The binder covers a largely helical face of the target, a DNA-binding protein, where exposed aromatic side chains lie among acidic and basic ones. The binder is an 88-residue minibinder that meets this face with its second and third helices and the loop between them.

Target sequence: MERSRDWFDQAQGDLDHAKSDAERGFHEWSCFSSQQAAEKAVKAVFQRMGGEAWGHSVADLLAELSRHRPVPKDLHDAALELDKAYIPTRNPNAHPSGSPRTRYTQEEASRLINHADKTVRFCADLLA

Starting binder sequence: SSSSSSSSEDESPAARALRESILRQLRAPGPTEEAYADMLRGLIELRELRHRERRAAGLEDDDSLDQELTRQIKRSYAEAKERKRREQ

Here is the predicted structure of the unmutated complex.
């Protein structure tokens, strides 16, 4: 019980950070915080249920959760988007200097905040 | 030797190297935007590495150290952006 609340409080904090980071132009960090918020919210539900939740893939966590509770398809789809932003391919020779990354990252940050918000609200309803 | 309760939770050499690299960049004077992006990529790699190592060791998932490092980097980046805004 105590650990479940701790996970969820951290999820709320990460969602707040994602919004603040996006407002400040820290789009890559906003995407990271969005994924963390969703990850921790689902882990809070698992802690409440007395189950185990491993890893950082929101899609994997929601797939496991769906074995116990109905999970809407749009949350599964949102989780795939969140995971793509979280686990970037570390390319040792890739260096997008001069790329228009800030514009694409801004649109990505806004979309992922919405995905994270929906996931956190879903988990809050399950924890209520 | 003197006993330490933290020695059983020591990081692997790979994880320590990543964390120290991030901290080195964070402590440098005036980190660039590229440095902050590199710190984030390193942080993600560190979290993935620690997750794999902890799972292999049968330990609970724990990201408290990663969260503190994340908080430090975010604070530094926010201060840098605020300083740049004030100079306009």
């Amino acid at each position: 019980m105590e650990r479940s609340r701790d996970w969820f409080d951290q999820a709320q904090g990460d969602l707040d950070h994602a919004k603040s980071d996006a407002e400040r132009g820290f789009h890559e960090w906003s995407c990271f915080s969005s994924q963390q918020a969703a990850e921790k919210a689902v882990k809070a539900v698992f802690q409440r249920m007395g189950g185990e939740a491993w890893g950082h893939s929101v899609a994997d966590l929601l797939a496991e959760l769906s074995r116990h509770r109905p999970v809407p398809k749009d949350l599964h789809d949102a989780a795939l988007e969140l995971d793509k932003a979280y686990i970037p391919t570390r390319n040792p020779n890739a260096h997008p200097s001069g790329s228009p990354r800030t514009r694409y990252t801004q649109e990505e940050a806004s979309r992922l905040i919405n995905h994270a918000d929906k996931t956190v609200r879903f988990c809050a309803d399950l924890l209520a | 030797s003197s006993s330490s309760s933290s020695s059983s939770e020591d990081e692997s050499p790979a994880a320590r190297a990543l964390r120290e690299s991030i901290l080195r960049q964070l402590r440098a004077p005036g980190p660039t935007e590229e440095a902050y992006a590199d710190m984030l990529r390193g942080l993600i790699e560190l979290r993935e590495l620690r997750h794999r190592e902890r799972r292999a060791a049968g330990l609970e998932d724990d990201d408290s150290l990663d969260q503190e490092l994340t908080r430090q980097i975010k604070r530094s980046y926010a201060e840098a952006k605020e300083r740049k805004r004030r100079e306009q």

All structures and binding effects here come from computation, with none measured. Every mutation is in the binder, and each mutant is built from the running best and compared with it.

## Mutant 1: position 48

Arginine goes in place of Glu48, a second-helix residue that hydrogen bonds to target Tyr86. The predicted effect on binding is unfavorable, and the starting design stays. No reliable complex emerges. Reversing the charge probably costs the hydrogen bond and may repel the target's nearby Arg90.

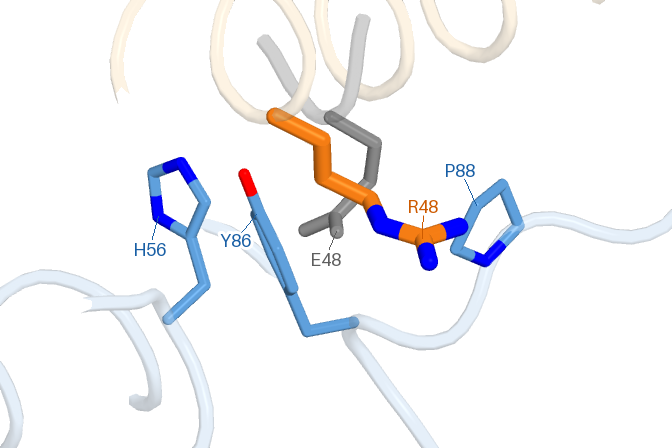
Arginine in place of Glu48 near target His56, Tyr86 and Pro88, with the old side chain gray, the new one orange and target residues blue. These views use one predicted model apiece and draw its polar contacts as dashes; the text goes by what most predictions agree on, which may be fewer bonds.

## Mutant 2: position 61

Leucine goes in place of loop residue Asp61, which forms a salt bridge with target Lys43 and rests against target Trp54. Relative to the running best, this weakens the predicted association and is dropped. The binder's placement becomes uncertain, perhaps because leucine offers the lysine no polar partner.

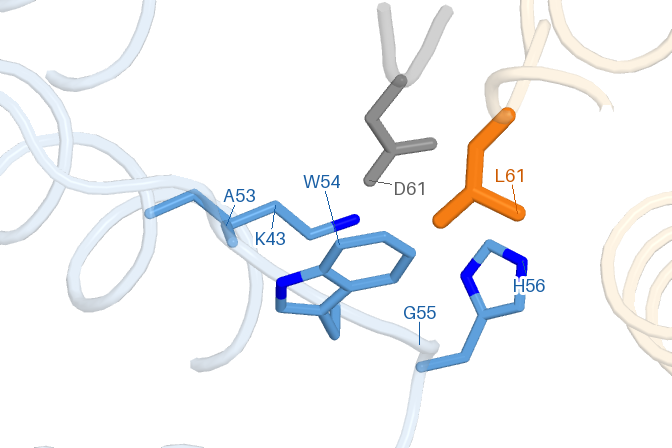
Leucine in place of Asp61, near target Lys43, Trp54 and His56.

## Mutant 3: positions 47 and 77

This mutant has lysine in place of Arg47 and methionine in place of Tyr77. The arginine touches target Phe32, pairs with Glu39 and hydrogen bonds to His56 and Tyr86; the third-helix tyrosine lies against target Phe26 and Trp29. The mutant performs far better in the prediction and becomes the running best.

Lys47 lies against target Phe32 and Tyr86 and hydrogen bonds to Gln36, while Met77 keeps both aromatic partners. Binder Lys74 also gains contact with target His17. The slimmer side chains may let the helices settle more comfortably, though neither mutation can be credited separately.

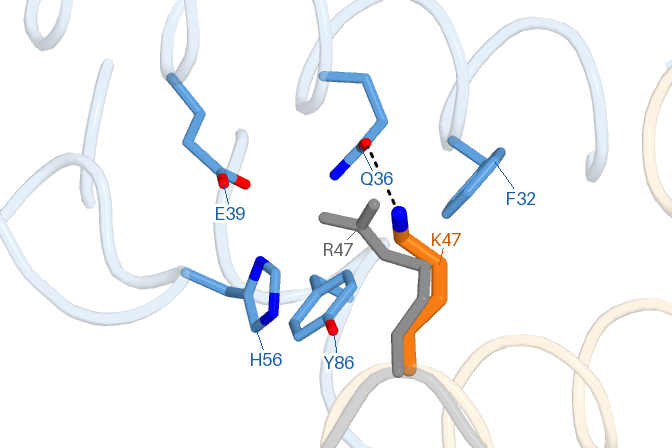
Lysine in place of Arg47, near target Phe32, Gln36, Glu39, His56 and Tyr86.

## Mutant 4: positions 40, 61 and 73

Asparagine goes in place of Leu40, tyrosine in place of Asp61 and valine in place of Ile73. Leu40 nestles against target Glu28, Trp29 and Phe32, Asp61 pairs with target Lys43, and Ile73 touches target Trp29. Together they greatly weaken predicted binding and are discarded. No dependable pose is found. Lost hydrophobic cover over the tryptophan and the lost salt bridge could both contribute.

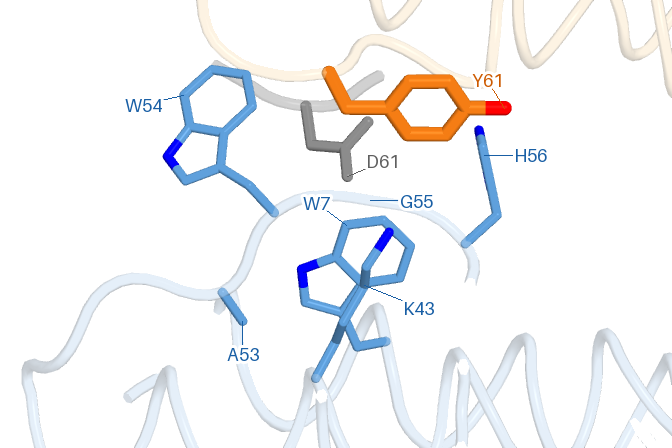
Tyrosine in place of Asp61, overlaid on the earlier pose near target Trp7, Lys43 and Trp54.

## Mutant 5: positions 39 and 47

Phenylalanine goes in place of Met39, which grazes target Trp29, and glutamate in place of Lys47, which contacts target Phe32, Tyr86 and Gln36. The computed effect is strongly unfavorable, so neither is kept. The complex cannot be placed with confidence. Glutamate may be repelled by target Glu39, or the new ring may crowd the interface.

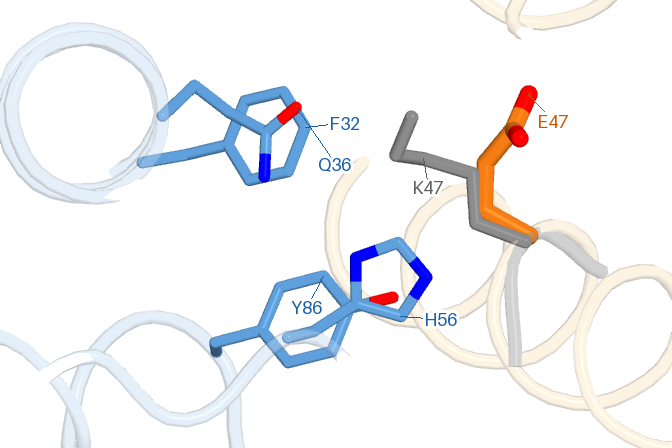
Glutamate in place of Lys47, overlaid on the earlier pose near target Phe32, Gln36, His56 and Tyr86.

## Mutant 6: positions 55 and 63

Here lysine stands in place of Arg55, which leans on target Trp54, and glutamine in place of Asp63, now paired with target Lys40. The modelled association is much weaker, and the running best stands. Again the pose is unresolved. These mild-looking mutations remove a flat guanidinium group suited to aromatic rings and a charge suited to lysine; either loss might matter.

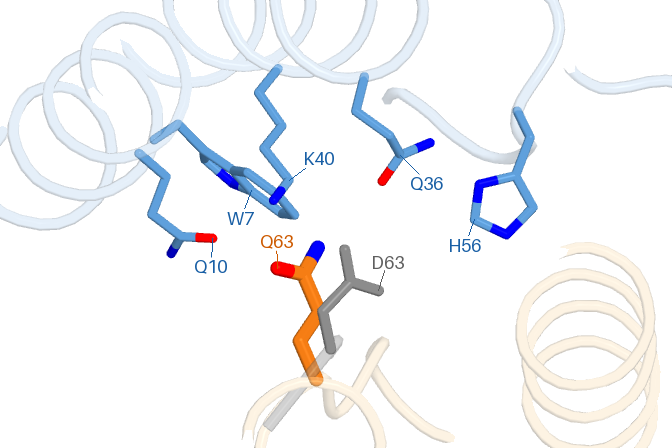
Glutamine in place of Asp63, overlaid on the earlier pose near target Trp7, Gln10 and Lys40.

## Mutant 7: positions 40 and 81

Isoleucine goes in place of Leu40, beside target Glu28, Trp29 and Phe32, and leucine in place of Lys81, which rests on target Arg24. The mutant is predicted to perform on par with the running best and is not adopted. Both new residues keep the old partners, suggesting that aliphatic carbon supplies much of what these contacts need.

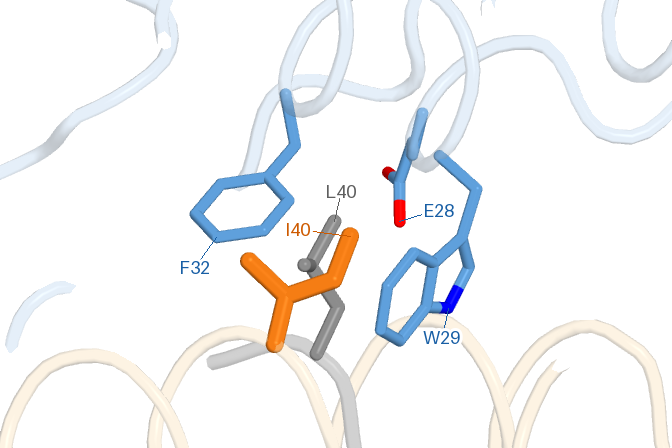
Isoleucine in place of Leu40, near target Glu28, Trp29 and Phe32.

## Mutant 8: position 40

The sole mutation is histidine in place of Leu40, in the same cluster. It sharply weakens predicted binding and is set aside. Histidine still touches target Trp29 and Phe32 but leaves Glu28. Despite some gains elsewhere, binder Tyr36 loses its backbone hydrogen bond to target Trp29, and binder Lys74 parts from target His17. A flat, polar ring probably fits here less well than a branched aliphatic chain.

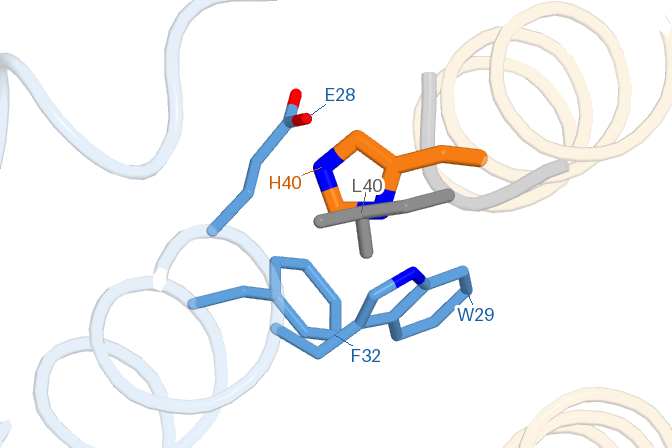
Histidine in place of Leu40, near target Glu28, Trp29 and Phe32.

## Mutant 9: position 74

Arginine goes in place of third-helix Lys74, which touches target His17 and Trp29, pairs with Asp21 and hydrogen bonds to Ser33. The predicted effect is favorable, making this the running best. Arginine retains all those contacts and adds a hydrogen bond to target His17, while binder Ala78 meets target Arg24. The guanidinium group can serve several polar partners at once, which may explain the gain.

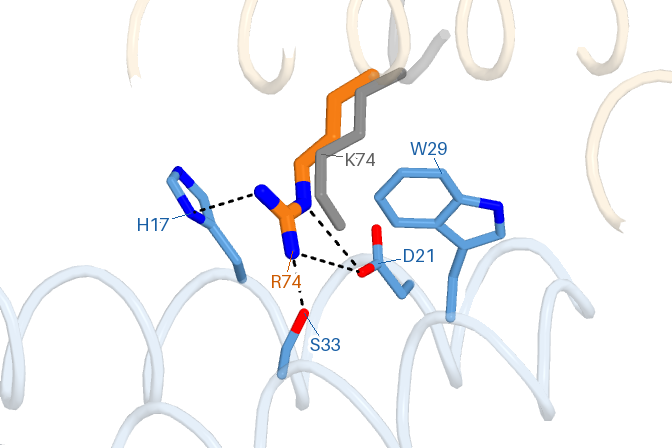
Arginine in place of Lys74, near target His17, Asp21, Trp29 and Ser33.

## Mutant 10: positions 41 and 77

Asparagine goes in place of Arg41, currently without a steady partner, and tyrosine in place of Met77, which covers target Phe26 and Trp29. The pair greatly weakens the computed association and is dropped. Asn41 reaches target Pro88 and Thr89, but Tyr77 touches only Phe26, and binder Lys81 leaves target Arg24. Flexible methionine may span the two rings better, although the asparagine could share responsibility.

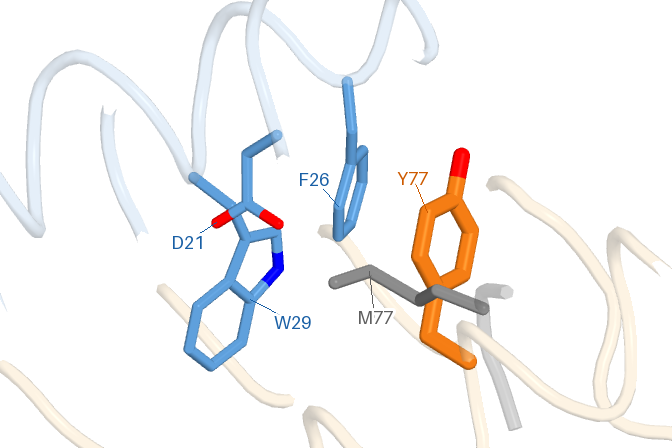
Tyrosine in place of Met77, near target Asp21, Phe26 and Trp29.

## Mutant 11: positions 37, 61 and 67

This mutant has serine in place of Ala37, glutamine in place of Asp61 and glutamate in place of Gln67. Ala37 brushes target Glu28 and Trp29; Asp61 contacts target Arg3, Trp7 and Lys43; Gln67 hydrogen bonds to target Gln10. The mutant is predicted to outperform the running best and replaces it.

Ser37 hydrogen bonds to target Glu28 and touches Arg101. Gln61 lies against target Trp7 and Trp54, hydrogen bonding to Lys43 and the backbone of Ala53. Glu67 pairs with target Lys40, though it approaches the like-charged Asp14. Binder Arg74 loses contact with target Trp29. The new polar bonds plausibly outweigh these costs, but their individual shares are unknown.

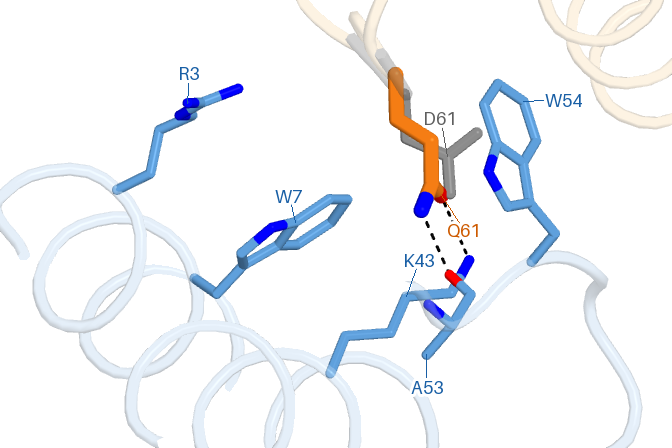
Glutamine in place of Asp61, near target Arg3, Trp7, Lys43, Ala53 and Trp54.

## Mutant 12: positions 45 and 48

Arginine goes in place of Glu45, which only skims target Arg90, and aspartate in place of Glu48, which bonds to target Tyr86. The pair strengthens predicted binding and is carried forward. Arg45 finds no steady partner, Asp48 forms a salt bridge with target Arg90, and binder Gln61 adds contact with target Glu52. The shorter acid may be better placed for the arginine, though it is not tested alone.

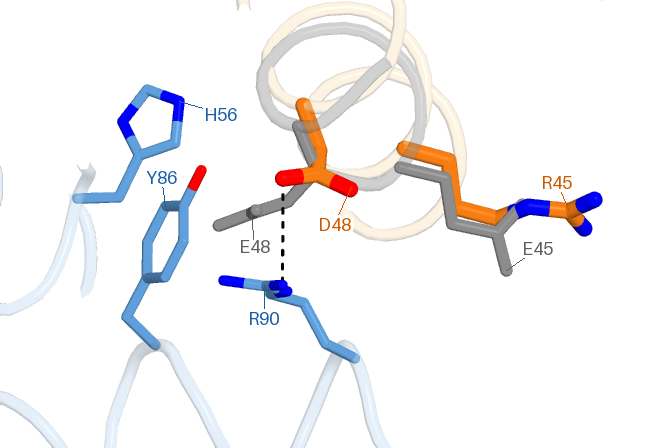
Aspartate in place of Glu48 and arginine in place of Glu45, near target His56, Tyr86 and Arg90.

## Mutant 13: positions 40, 67 and 81

Tyrosine goes in place of Leu40, aspartate in place of Glu67 and histidine in place of Lys81. The old residues engage, respectively, the target's Trp29 cluster, Lys40 and Arg24. The computed effect is unfavorable, and the running best remains.

Tyr40 keeps leucine's partners and bonds to the backbone of target Ala85, while Asp67 keeps the salt bridge. His81 still touches target Arg24 but loses lysine's hydrogen bond to its backbone, and binder Gln61 leaves target Glu52. Those losses or tyrosine's bulk may be responsible.

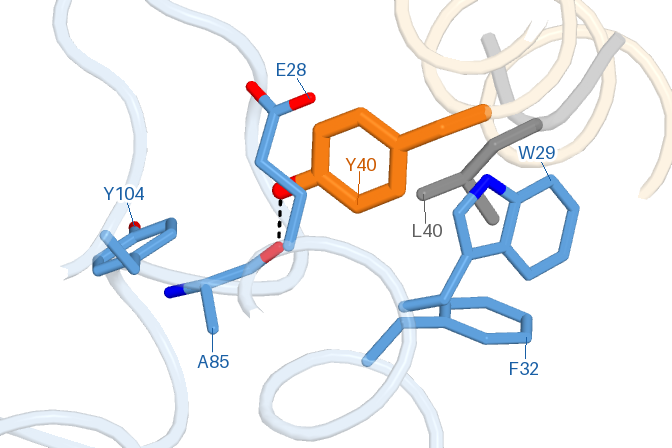
Tyrosine in place of Leu40, near target Glu28, Trp29, Phe32 and Ala85.

## Mutant 14: positions 54 and 74

Methionine goes in place of binder Arg54, which grazes target Trp54, and isoleucine in place of Arg74, which engages target His17, Asp21 and Ser33. The predicted association is about the same, so neither is adopted. Met54 settles against target Trp54, and Ile74 against target His17 and Trp29. Added nonpolar contact may offset the lost polar bonds.

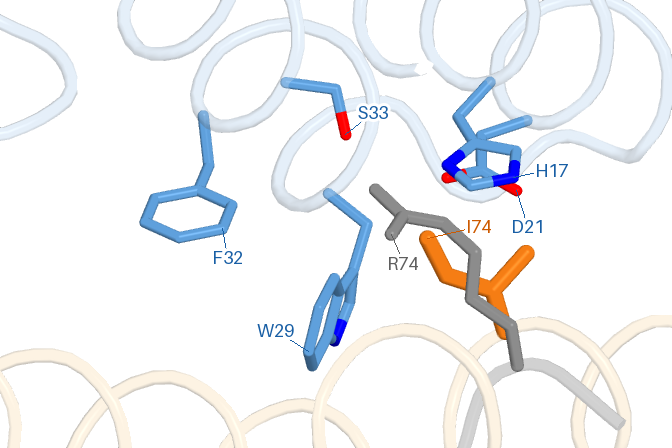
Isoleucine in place of Arg74, near target His17, Asp21, Trp29 and Ser33.

## Mutant 15: positions 47, 61 and 81

This mutant has tryptophan in place of Lys47, methionine in place of Gln61 and phenylalanine in place of Lys81. Lys47 contacts target Phe32 and Gln36, Gln61 bonds to target Arg3, Lys43, Glu52 and Ala53, and Lys81 holds target Arg24. The mutant performs worse in the prediction and is not kept.

Trp47 touches target Phe32 and Gln36 and bonds to His56, but Met61 retains only target Trp54, and Phe81 rests on target Arg24 without a hydrogen bond. Dismantling the loop's polar network is a plausible cause.

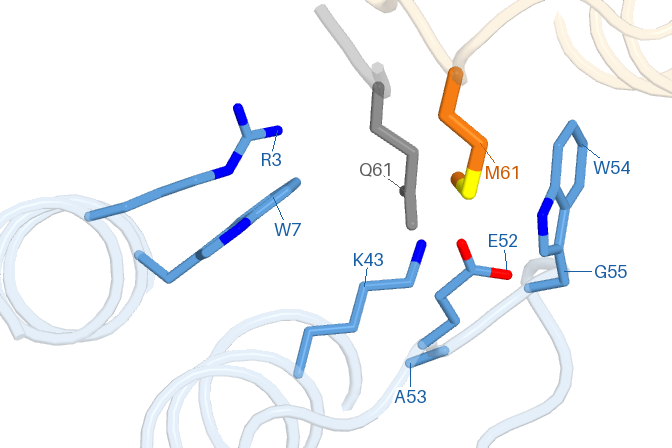
Methionine in place of Gln61, near target Arg3, Trp7, Lys43, Glu52, Ala53 and Trp54.

## Mutant 16: positions 33 and 74

Leucine goes in place of Glu33, at the edge of target Phe26, and tyrosine in place of Arg74, the partner of target His17, Asp21 and Ser33. The pair greatly weakens predicted binding and is discarded.

Leu33 meets target Phe26 and Trp29; Tyr74 touches target His17 and Phe32 and bonds to Ser33, but the salt bridge is gone. The whole binder shifts, with its Tyr36 losing target Phe26 and the backbone bond to Trp29, and its Leu40 leaving target Glu28. Either new side chain may be displacing the helices.

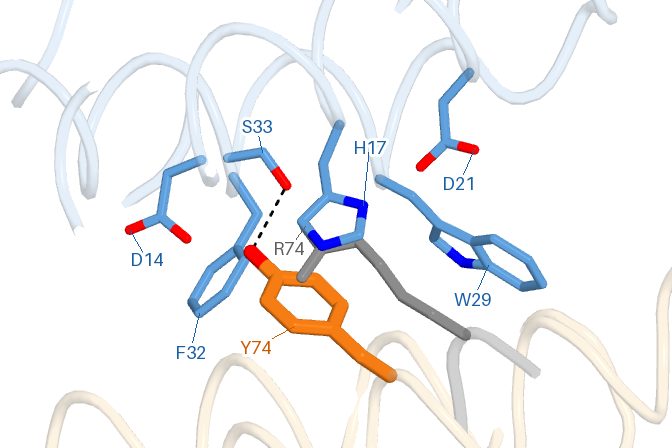
Tyrosine in place of Arg74, near target His17, Asp21, Trp29, Phe32 and Ser33.

## The final design

Mutant 12 is the best overall, with a confidently modelled interface and far better predicted binding than the start. It carries Ser37, Arg45, Lys47, Asp48, Gln61, Glu67, Arg74 and Met77.

Final binder sequence: SSSSSSSSEDESPAARALRESILRQLRAPGPTEEAYSDMLRGLIRLKDLRHRERRAAGLEQDDSLDEELTRQIRRSMAEAKERKRREQ

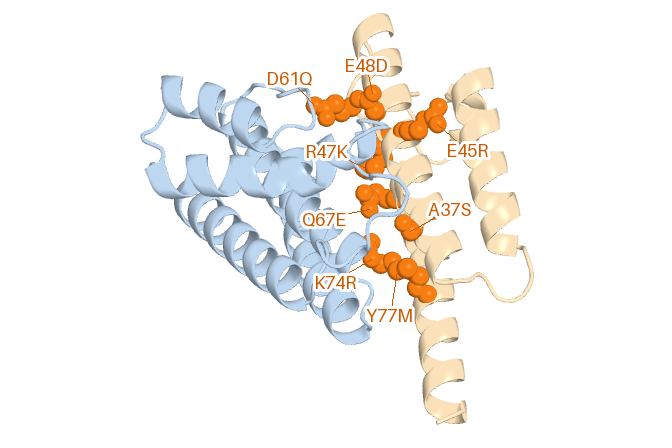
The whole final complex, with the target pale blue, the binder pale orange and side chains that differ from the start as orange spheres.

The predictions favor nonpolar cover over target Phe26, Trp29 and Phe32, supplied by binder Tyr36, Leu40, Leu43, Ile44, Ile73 and Met77. Position 40 suits leucine or isoleucine. Binder His51 and Arg55 cover a second patch at target Trp54.

Around these patches, the predictions favor matched polar groups: binder Ser37 for target Glu28, Lys47 for Gln36, Asp48 for Arg90, Gln61 for Lys43 and nearby backbone, Glu67 for Lys40, and Arg74 for His17, Asp21 and Ser33. Several arrive together, so their separate value is uncertain.

Single mutations argue against arginine at binder position 48, leucine at 61 and histidine at 40. Combined mutants suggest, less firmly, avoiding an acid at 47, other hydrophobic residues at 61, and tyrosine at 40, 74 or 77.